Mutational analysis of a nanobody designed against a hemerythrin domain protein

The target was the hemerythrin HHE cation binding domain protein from Eubacteriales.

Target sequence: MNNIELLKKEHENIQRMLDVVHKASLDVLLNDQIDVDDFKKTVAFIRRYADKTHHGKEEKYLFKAMVEDLGGPAEKVIQGGMLIEHDLGRLYVSDLDEALDSFKENPSDENKLAILVAAGSYEHLLRRHIQKENDTVFTFGEKHLPQKSMEWVEEQSRAFEADSENAAEREYQLQVLKELEEKYL

Starting nanobody, numbered sequentially and not by an antibody scheme: EVQLVESGGGVVQPGGSLRLSCAASGFTISTANMYWYRQAAGIERELIASIFDEHGTLYADSVKGRFTISRDNSENTMYLQMNSLRAEDTGLYYCVKGPDDSDYSYDREKHRHWGQGTLVTVSS

Predicted starting complex, target first:
């Protein structure tokens, strides 16, 4: 599986977790059922899988190569678009994490709303972000990156995947995803 | 400053047990992924046990069922309980702190910390 195929597969897994977040948010809204521990597991998946693993490979390898080798138009899309959206995602997951802590300390309608706003903001951002990457950014990189640049990206991605700690984190987070899917979906 | 101090290594007969300890300072042990690695002579370091949160653990197949990773948050200490030890378990055992969850930097090497290692020798 090449680097871009892997990143697209990771997008599928992230969207699976977004489906869990959506359903868990709906349970709060319709049934007043809030499992703070389950939401915290979605926060951990977002930080460790979607951000450190997936966005980390994008930022350090693929996007780095695209900015350096393709210049102006790629630089604008990546630095002015994709990286900003990664930072917004980090802000929204931080908002969610804080809202969960506040709700645990003081269960109130305001703190429930904060959970729903943060979770919804993250989901909305990430679904659109993933579509932009799949349809446009990855396609542009595949078409235009020099062969040597893509080979470097492939080598770095392969080394990242072979790292024992990265592999353990990936396995653990995907197990958590499966457990949450069974509960909520 | 992050520091990890392993202890509990020694010489043990096959079938015996040892408990390794990793005293942590400079961070709260429950906020980071923690790992045990081992290195036998002439081989690459092997990740053998991982602890991710209060309940999440994973083990290499070579130690599954015999080794148990745990932590005591009140003592800021991680443990590896090693039972049914075999000759092939001989090696230098390292405690490792992974990157923090709140660190969005991609450079994982700057945030990973290794202990000095503790030697386990399994011999008759």
């Amino acid at each position: 599986m090449n680097n871009i195929e892997l990143l697209k597969k990771e997008h599928e897994n992230i969207q699976r977790m977004l489906d869990v977040v959506h359903k868990a948010s709906l349970d709060v809204l319709l049934n007043d059922q809030i499992d703070v521990d389950d939401f915290k597991k979605t926060v951990a998946f977002i930080r460790r899988y979607a951000d450190k693993t997936h966005h980390g490979k994008e930022e350090k390898y693929l996007f780095k190569a695209m900015v350096e080798d393709l210049g102006g138009p790629a630089e604008k899309v990546i630095q002015g678009g994709m990286l900003i959206e990664h930072d917004l995602g980090r802000l929204y997951v931080s908002d969610l994490d804080e809202a969960l802590d506040s709700f645990k300390e003081n269960p109130s309608d305001e703190n429930k709303l904060a959970i729903l706003v943060a979770a919804g903001s993250y989901e909305h951002l990430l679904r659109r972000h993933i579509q932009k990457e799949n349809d446009t950014v990855f396609t542009f990189g595949e078409k235009h990156l020099p062969q040597k640049s893509m080979e470097w990206v492939e080598e770095q991605s392969r080394a990242f995947e072979a790292d024992s700690e990265n592999a353990a984190e990936r396995e653990y987070q995907l197990q958590v995803l499966k457990e949450l899917e069974e509960k909520y979906l | 400053e992050v520091q990890l101090v392993e202890s509990g290594g020694g010489v043990v007969q096959p079938g015996g047990s040892l408990r390794l300890s990793c005293a942590a300072s400079g961070f709260t042990i429950s906020t980071a992924n923690m790992y045990w690695y081992r290195q036998a002579a002439g081989i690459e370091r092997e990740l053998i046990a991982s602890i991710f949160d209060e309940h999440g653990t994973l083990y290499a197949d070579s130690v599954k069922g015999r080794f148990t990773i745990s932590r005591d948050n009140s003592e800021n200490t991680m443990y590896l309980q090693m039972n049914s030890l075999r000759a092939e378990d001989t090696g230098l055992y390292y405690c490792v702190k992974g990157p923090d969850d709140s660190d969005y930097s991609y450079d994982r090497e700057k945030h990973r910390h290794w202990g000095q290692g503790t030697l386990v020798t399994v011999s008759s």

Binding was never measured, and all structures and effects described here are computational predictions.

The first variant carried D53E in CDR2, where the aspartate hydrogen-bonded to target Y172. The mutation was predicted to be deleterious and was not kept. The complex could not be modelled reliably, leaving the cause uncertain.

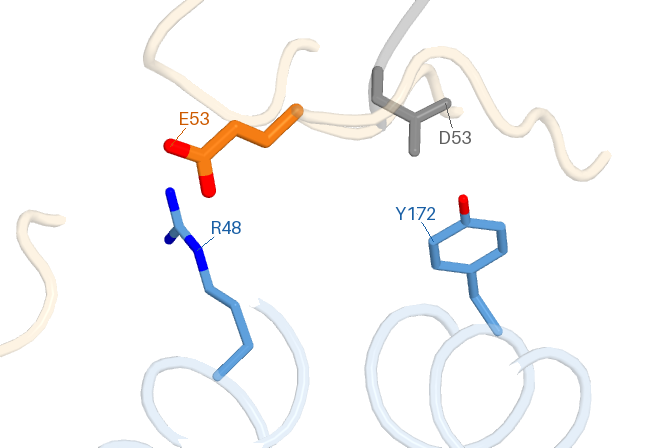
D53E near target R48 and Y172, with the old side chain in gray, the new one in orange and target residues in blue. Throughout, dashed lines are the polar contacts of just the one model drawn; the text counts only contacts that most of the models share.

F52L replaced a CDR2 phenylalanine that rested against target A168, E169 and Y172. It was expected to reduce affinity and was dropped. No dependable binding mode emerged, but leucine may cover this helical surface less well than a broad aromatic ring.

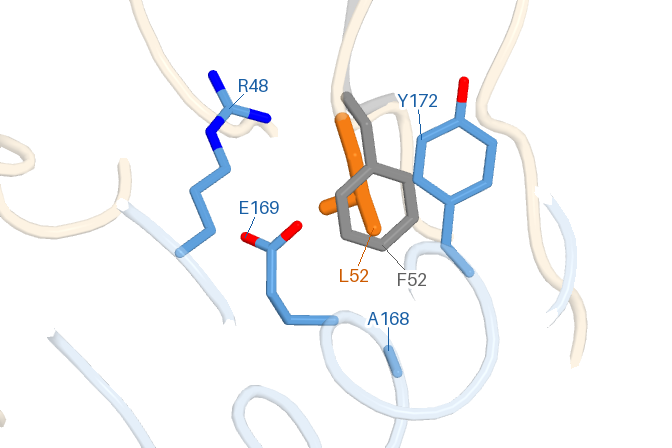
F52L with target R48, A168, E169 and Y172.

D53E was next paired with R108P in CDR3, changing residues that contacted target Y172 and F160, respectively. The pair was predicted to be neutral, so the starting design stayed in place. The nanobody's placement was too uncertain to explain the result.

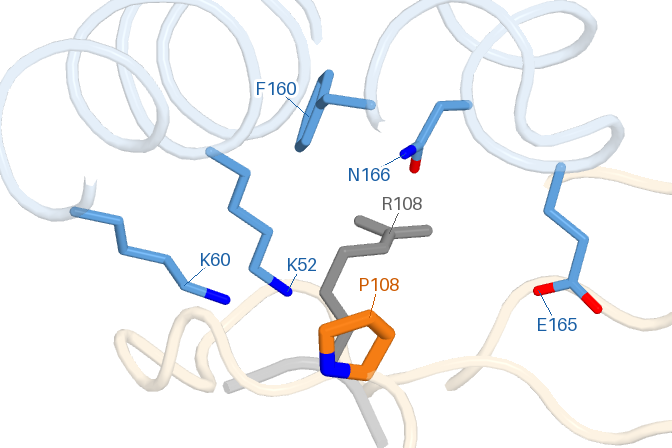
R108P with target K52, K60, F160, E165 and N166.

D101A changed a CDR3 aspartate that lay against target R48 and formed a salt bridge with it. This variant was expected to enhance affinity greatly and became the best design so far. A101 packed against target R47 and R48, and the backbones of binder P99 and D103 gained hydrogen bonds to target R48 and K52, respectively, while binder N33 lost its bond to R48. A small, uncharged side chain probably let the loop settle against the helix, outweighing the lost salt bridge.

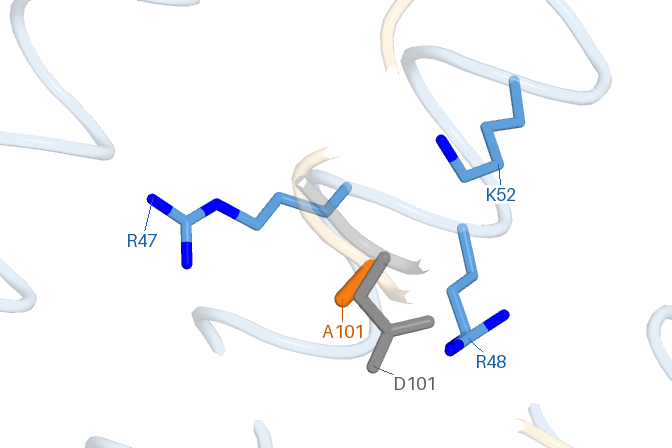
D101A with target R47, R48 and K52.

D53E was then tested on the A101 background, where D53 formed a salt bridge with target R48. The predicted effect was neutral, and the mutation was not retained. Glutamate preserved the bridge, and new contacts from binder E54 to target Y172 and binder Y106 to target K52 brought no evident benefit.

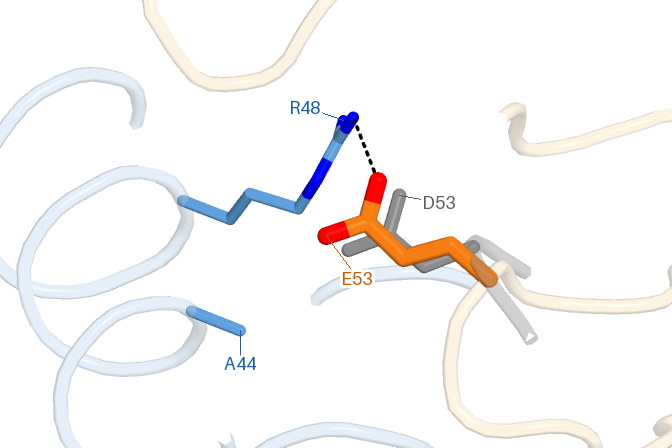
D53E with target A44 and R48.

E54T in CDR2 and S102T in CDR3 together altered two residues that had no persistent contact with the target. Predicted to be beneficial, both were carried forward. T54 hydrogen-bonded to target Y172, and T102 lay against target R47. Threonine offers both a hydroxyl and a methyl group, which suits these roles, but the two contributions could not be separated.

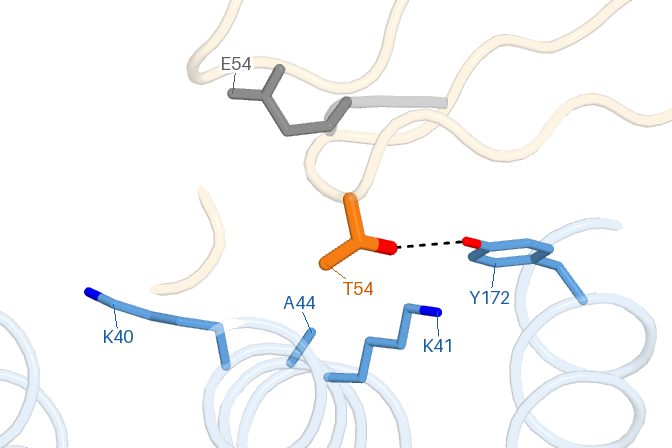
E54T with target K40, K41, A44 and Y172.

The next variant combined Y35R in CDR1 with G56L in CDR2. Binder Y35 had packed against target E165, and the backbone of binder G56 had hydrogen-bonded to target Y172. The combination was predicted to be strongly deleterious and was discarded. R35 formed a salt bridge with target E165 and L56 touched target E171, but the nanobody shifted. Despite new contacts with target Y172 and S164, binder N33 and F52 lost their hold on target E169, and binder D53 lost its bridge to target R48. Either mutation could have caused the displacement.

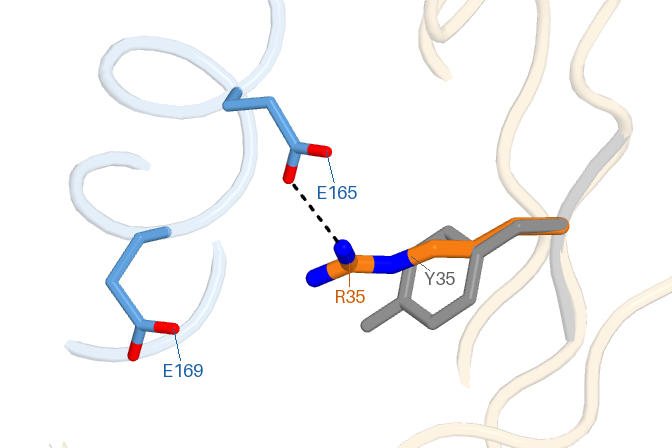
Y35R with target E165 and E169, the previous binder superimposed on the new pose.

D53L put leucine in place of the aspartate bridging to target R48. A large reduction in affinity was expected, and the aspartate was kept. Leucine only grazed R48, binder A101 and T102 lost contact with target R47, and the backbone of binder D100 switched its hydrogen bond from target K52 to R48. An acid at position 53 may hold R48 in an arrangement that also supports CDR3.

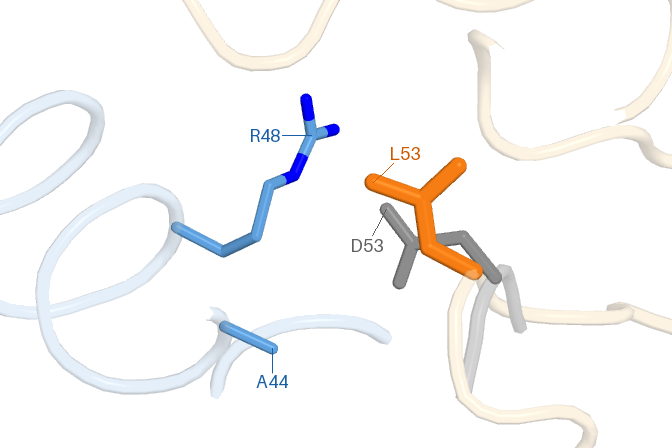
D53L with target A44 and R48.

D53E was introduced again, now alongside T54, A101 and T102, with D53 still paired to target R48. Here it was predicted to be beneficial, giving a new best design so far. E53 made the same salt bridge, so the contacts did not explain the gain. Given its earlier outcomes, the value of the longer side chain apparently depended on the surrounding residues.

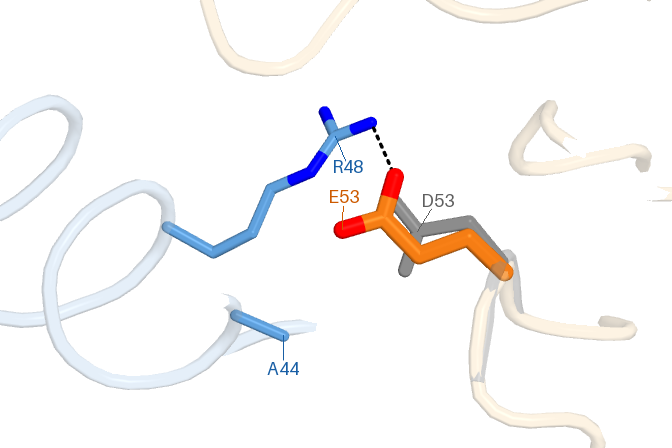
D53E in the threonine-containing design, with target A44 and R48.

T54E and A101D together restored two starting residues. T54 had touched target K41 and hydrogen-bonded to target Y172, while A101 had rested on target R47 and R48. The variant was expected to reduce affinity sharply and was set aside. E54 only packed against Y172, and although D101 still touched both arginines, backbone hydrogen bonds from binder G56 to target Y172 and binder D103 to target K52 disappeared. The added carboxylates may have unsettled both loops, though their individual effects were not resolved.

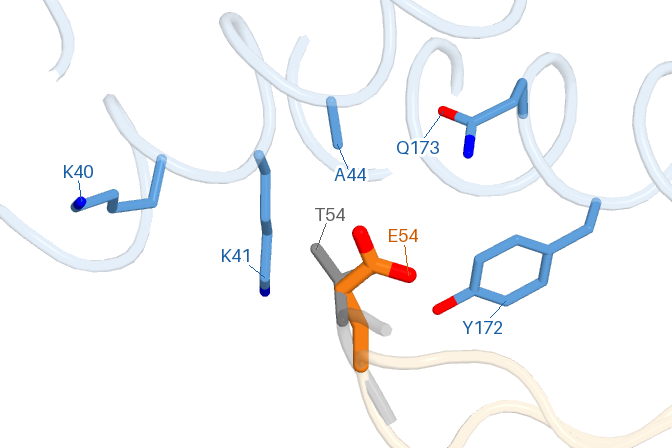
T54E with target K40, K41, A44, Y172 and Q173.

In CDR3, D103F replaced a residue whose backbone hydrogen-bonded to target K52. The change was predicted to be deleterious and was not adopted. F103 found no lasting partner, and binder D100 also lost its backbone bond to K52. The aspartate may favor a loop shape that presents the backbone to this lysine.

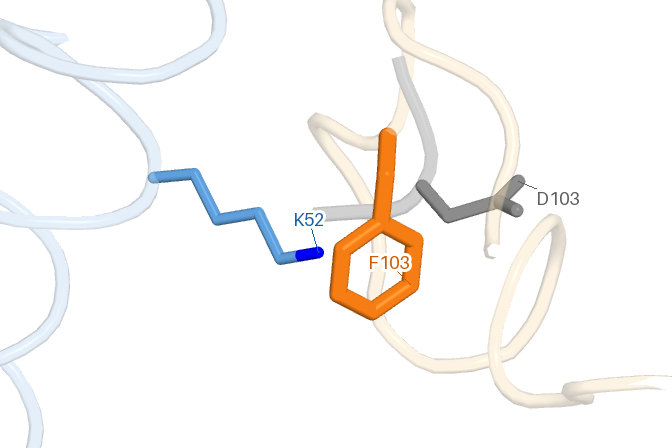
D103F with target K52.

F52H and Y104H exchanged two aromatic residues for histidine. F52 had covered target A168, E169 and Y172, and Y104 in CDR3 had lain against target D51 and R90. Affinity was expected to fall substantially, so neither was kept. H52 retained only Y172, whereas H104 hydrogen-bonded to D51 and still touched R90. Reduced coverage at position 52 would agree with the F52L result, but Y104H may also have contributed.

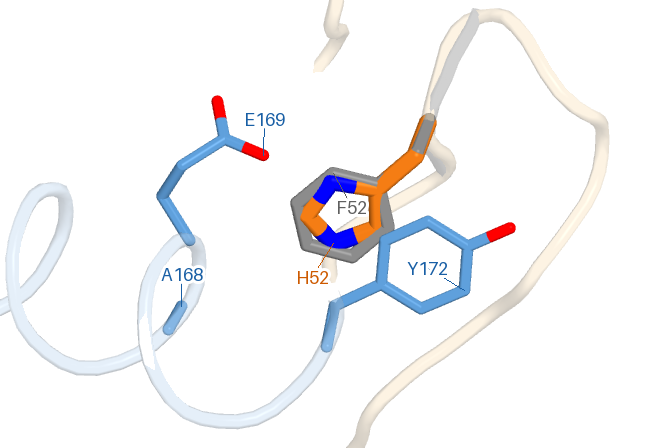
F52H with target A168, E169 and Y172.

N33T altered the CDR1 asparagine that hydrogen-bonded to target E169. With a deleterious effect predicted, the asparagine stayed. T33 bonded to target R48 instead, suggesting that this contact was a poor substitute for the amide's bond to E169.

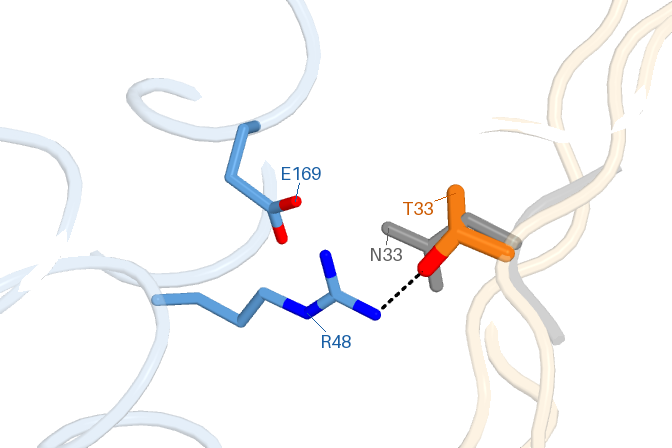
N33T with target R48 and E169.

A101G removed the methyl group that sat against target R47 and R48. It was expected to reduce affinity and was rejected. Glycine made only marginal contact with target R47, R48 and K52. Lost packing and greater loop flexibility were plausible causes, with alanine appearing to balance small size against useful contact.

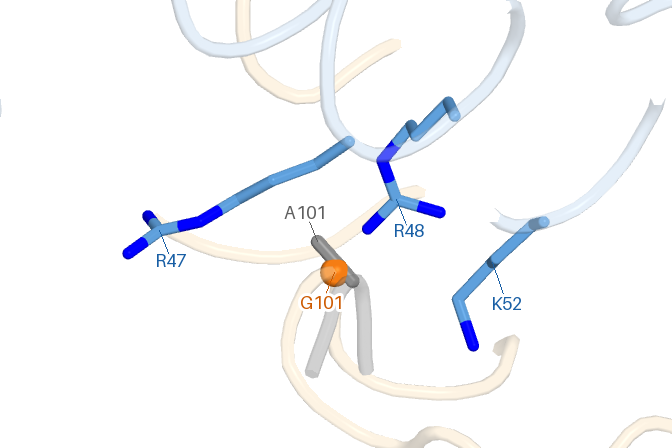
A101G with target R47, R48 and K52.

Y106H changed a CDR3 tyrosine that packed against target K52, G56 and K60 and hydrogen-bonded to target R90. The mutation was predicted to be neutral, and tyrosine was retained. H106 lay against target E59 and K60 and made a backbone hydrogen bond to K60, which perhaps offset the lost contacts.

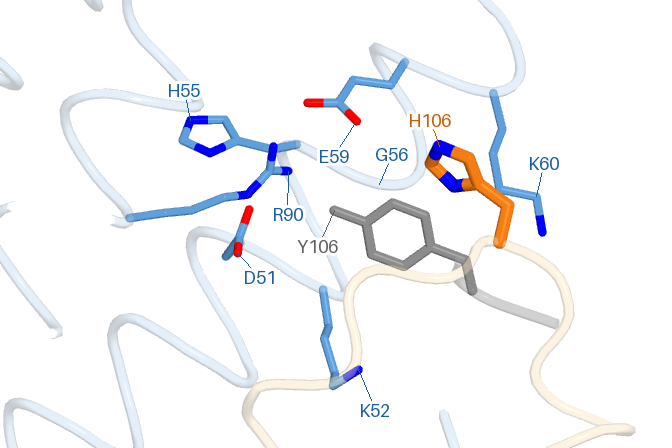
Y106H with target D51, K52, H55, G56, E59, K60 and R90.

N33D substituted a carboxylate for the amide that bonded to target E169. It was predicted to be highly deleterious and was not kept. No reliable model of the complex was obtained, but a charged aspartate cannot donate that hydrogen bond and would probably repel E169.

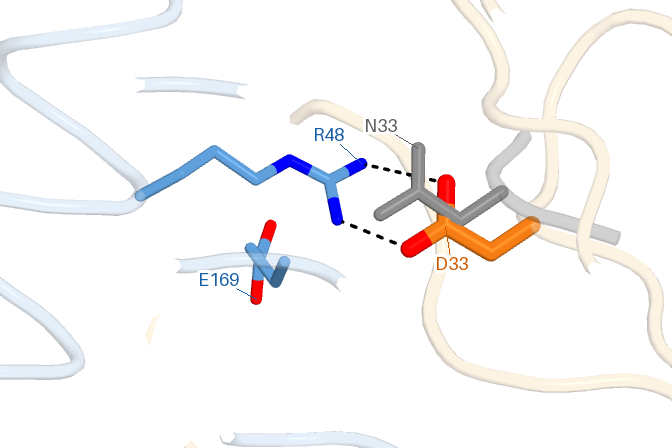
N33D with target R48 and E169.

The best design overall carried D53E, E54T, D101A and S102T. Its interface was modelled with confidence, and together the mutations were expected to enhance affinity greatly over the starting nanobody.

Final sequence: EVQLVESGGGVVQPGGSLRLSCAASGFTISTANMYWYRQAAGIERELIASIFETHGTLYADSVKGRFTISRDNSENTMYLQMNSLRAEDTGLYYCVKGPDATDYSYDREKHRHWGQGTLVTVSS

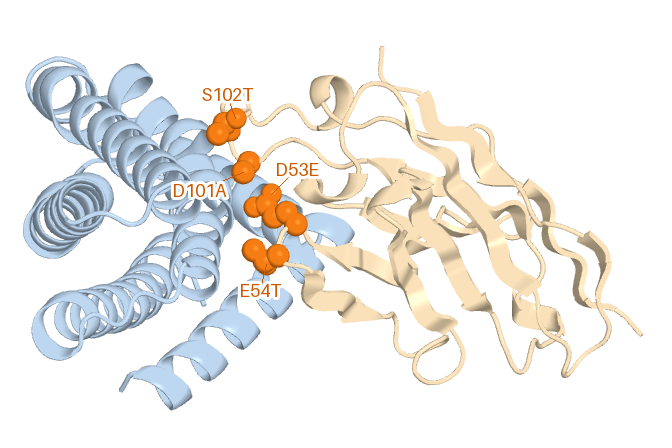
The final complex, with the target in pale blue, the binder in pale orange and side chains that differ from the start as orange spheres.

Overall, the predictions favored a binder that engaged two helical surfaces. At the basic patch formed by target R47, R48 and K52, they favored alanine at binder position 101, the only single mutation to give a large gain, and a CDR3 backbone able to hydrogen-bond to R48 and K52. An acid at binder position 53 paired with R48, with glutamate preferred only once T54 and T102 were present. Nearby, binder Y104 and Y106 extended the contact to target D51, K60 and R90, and position 106 tolerated histidine.

Along target S164 to Y172, the predictions favored phenylalanine at binder position 52, a neutral amide at 33 and threonine at 54, the last tested only alongside other mutations. Binder Y35, G56 and the unvaried Y37, L47, L58 and R112 completed this surface. The predictions argued against aspartate or glycine at binder position 101, leucine at 52 or 53, phenylalanine at 103, threonine or aspartate at 33, and the pairs Y35R with G56L and F52H with Y104H. Charge pairing alone was a poor guide, since a salt bridge appeared useful only where the surrounding packing and backbone hydrogen bonds were preserved.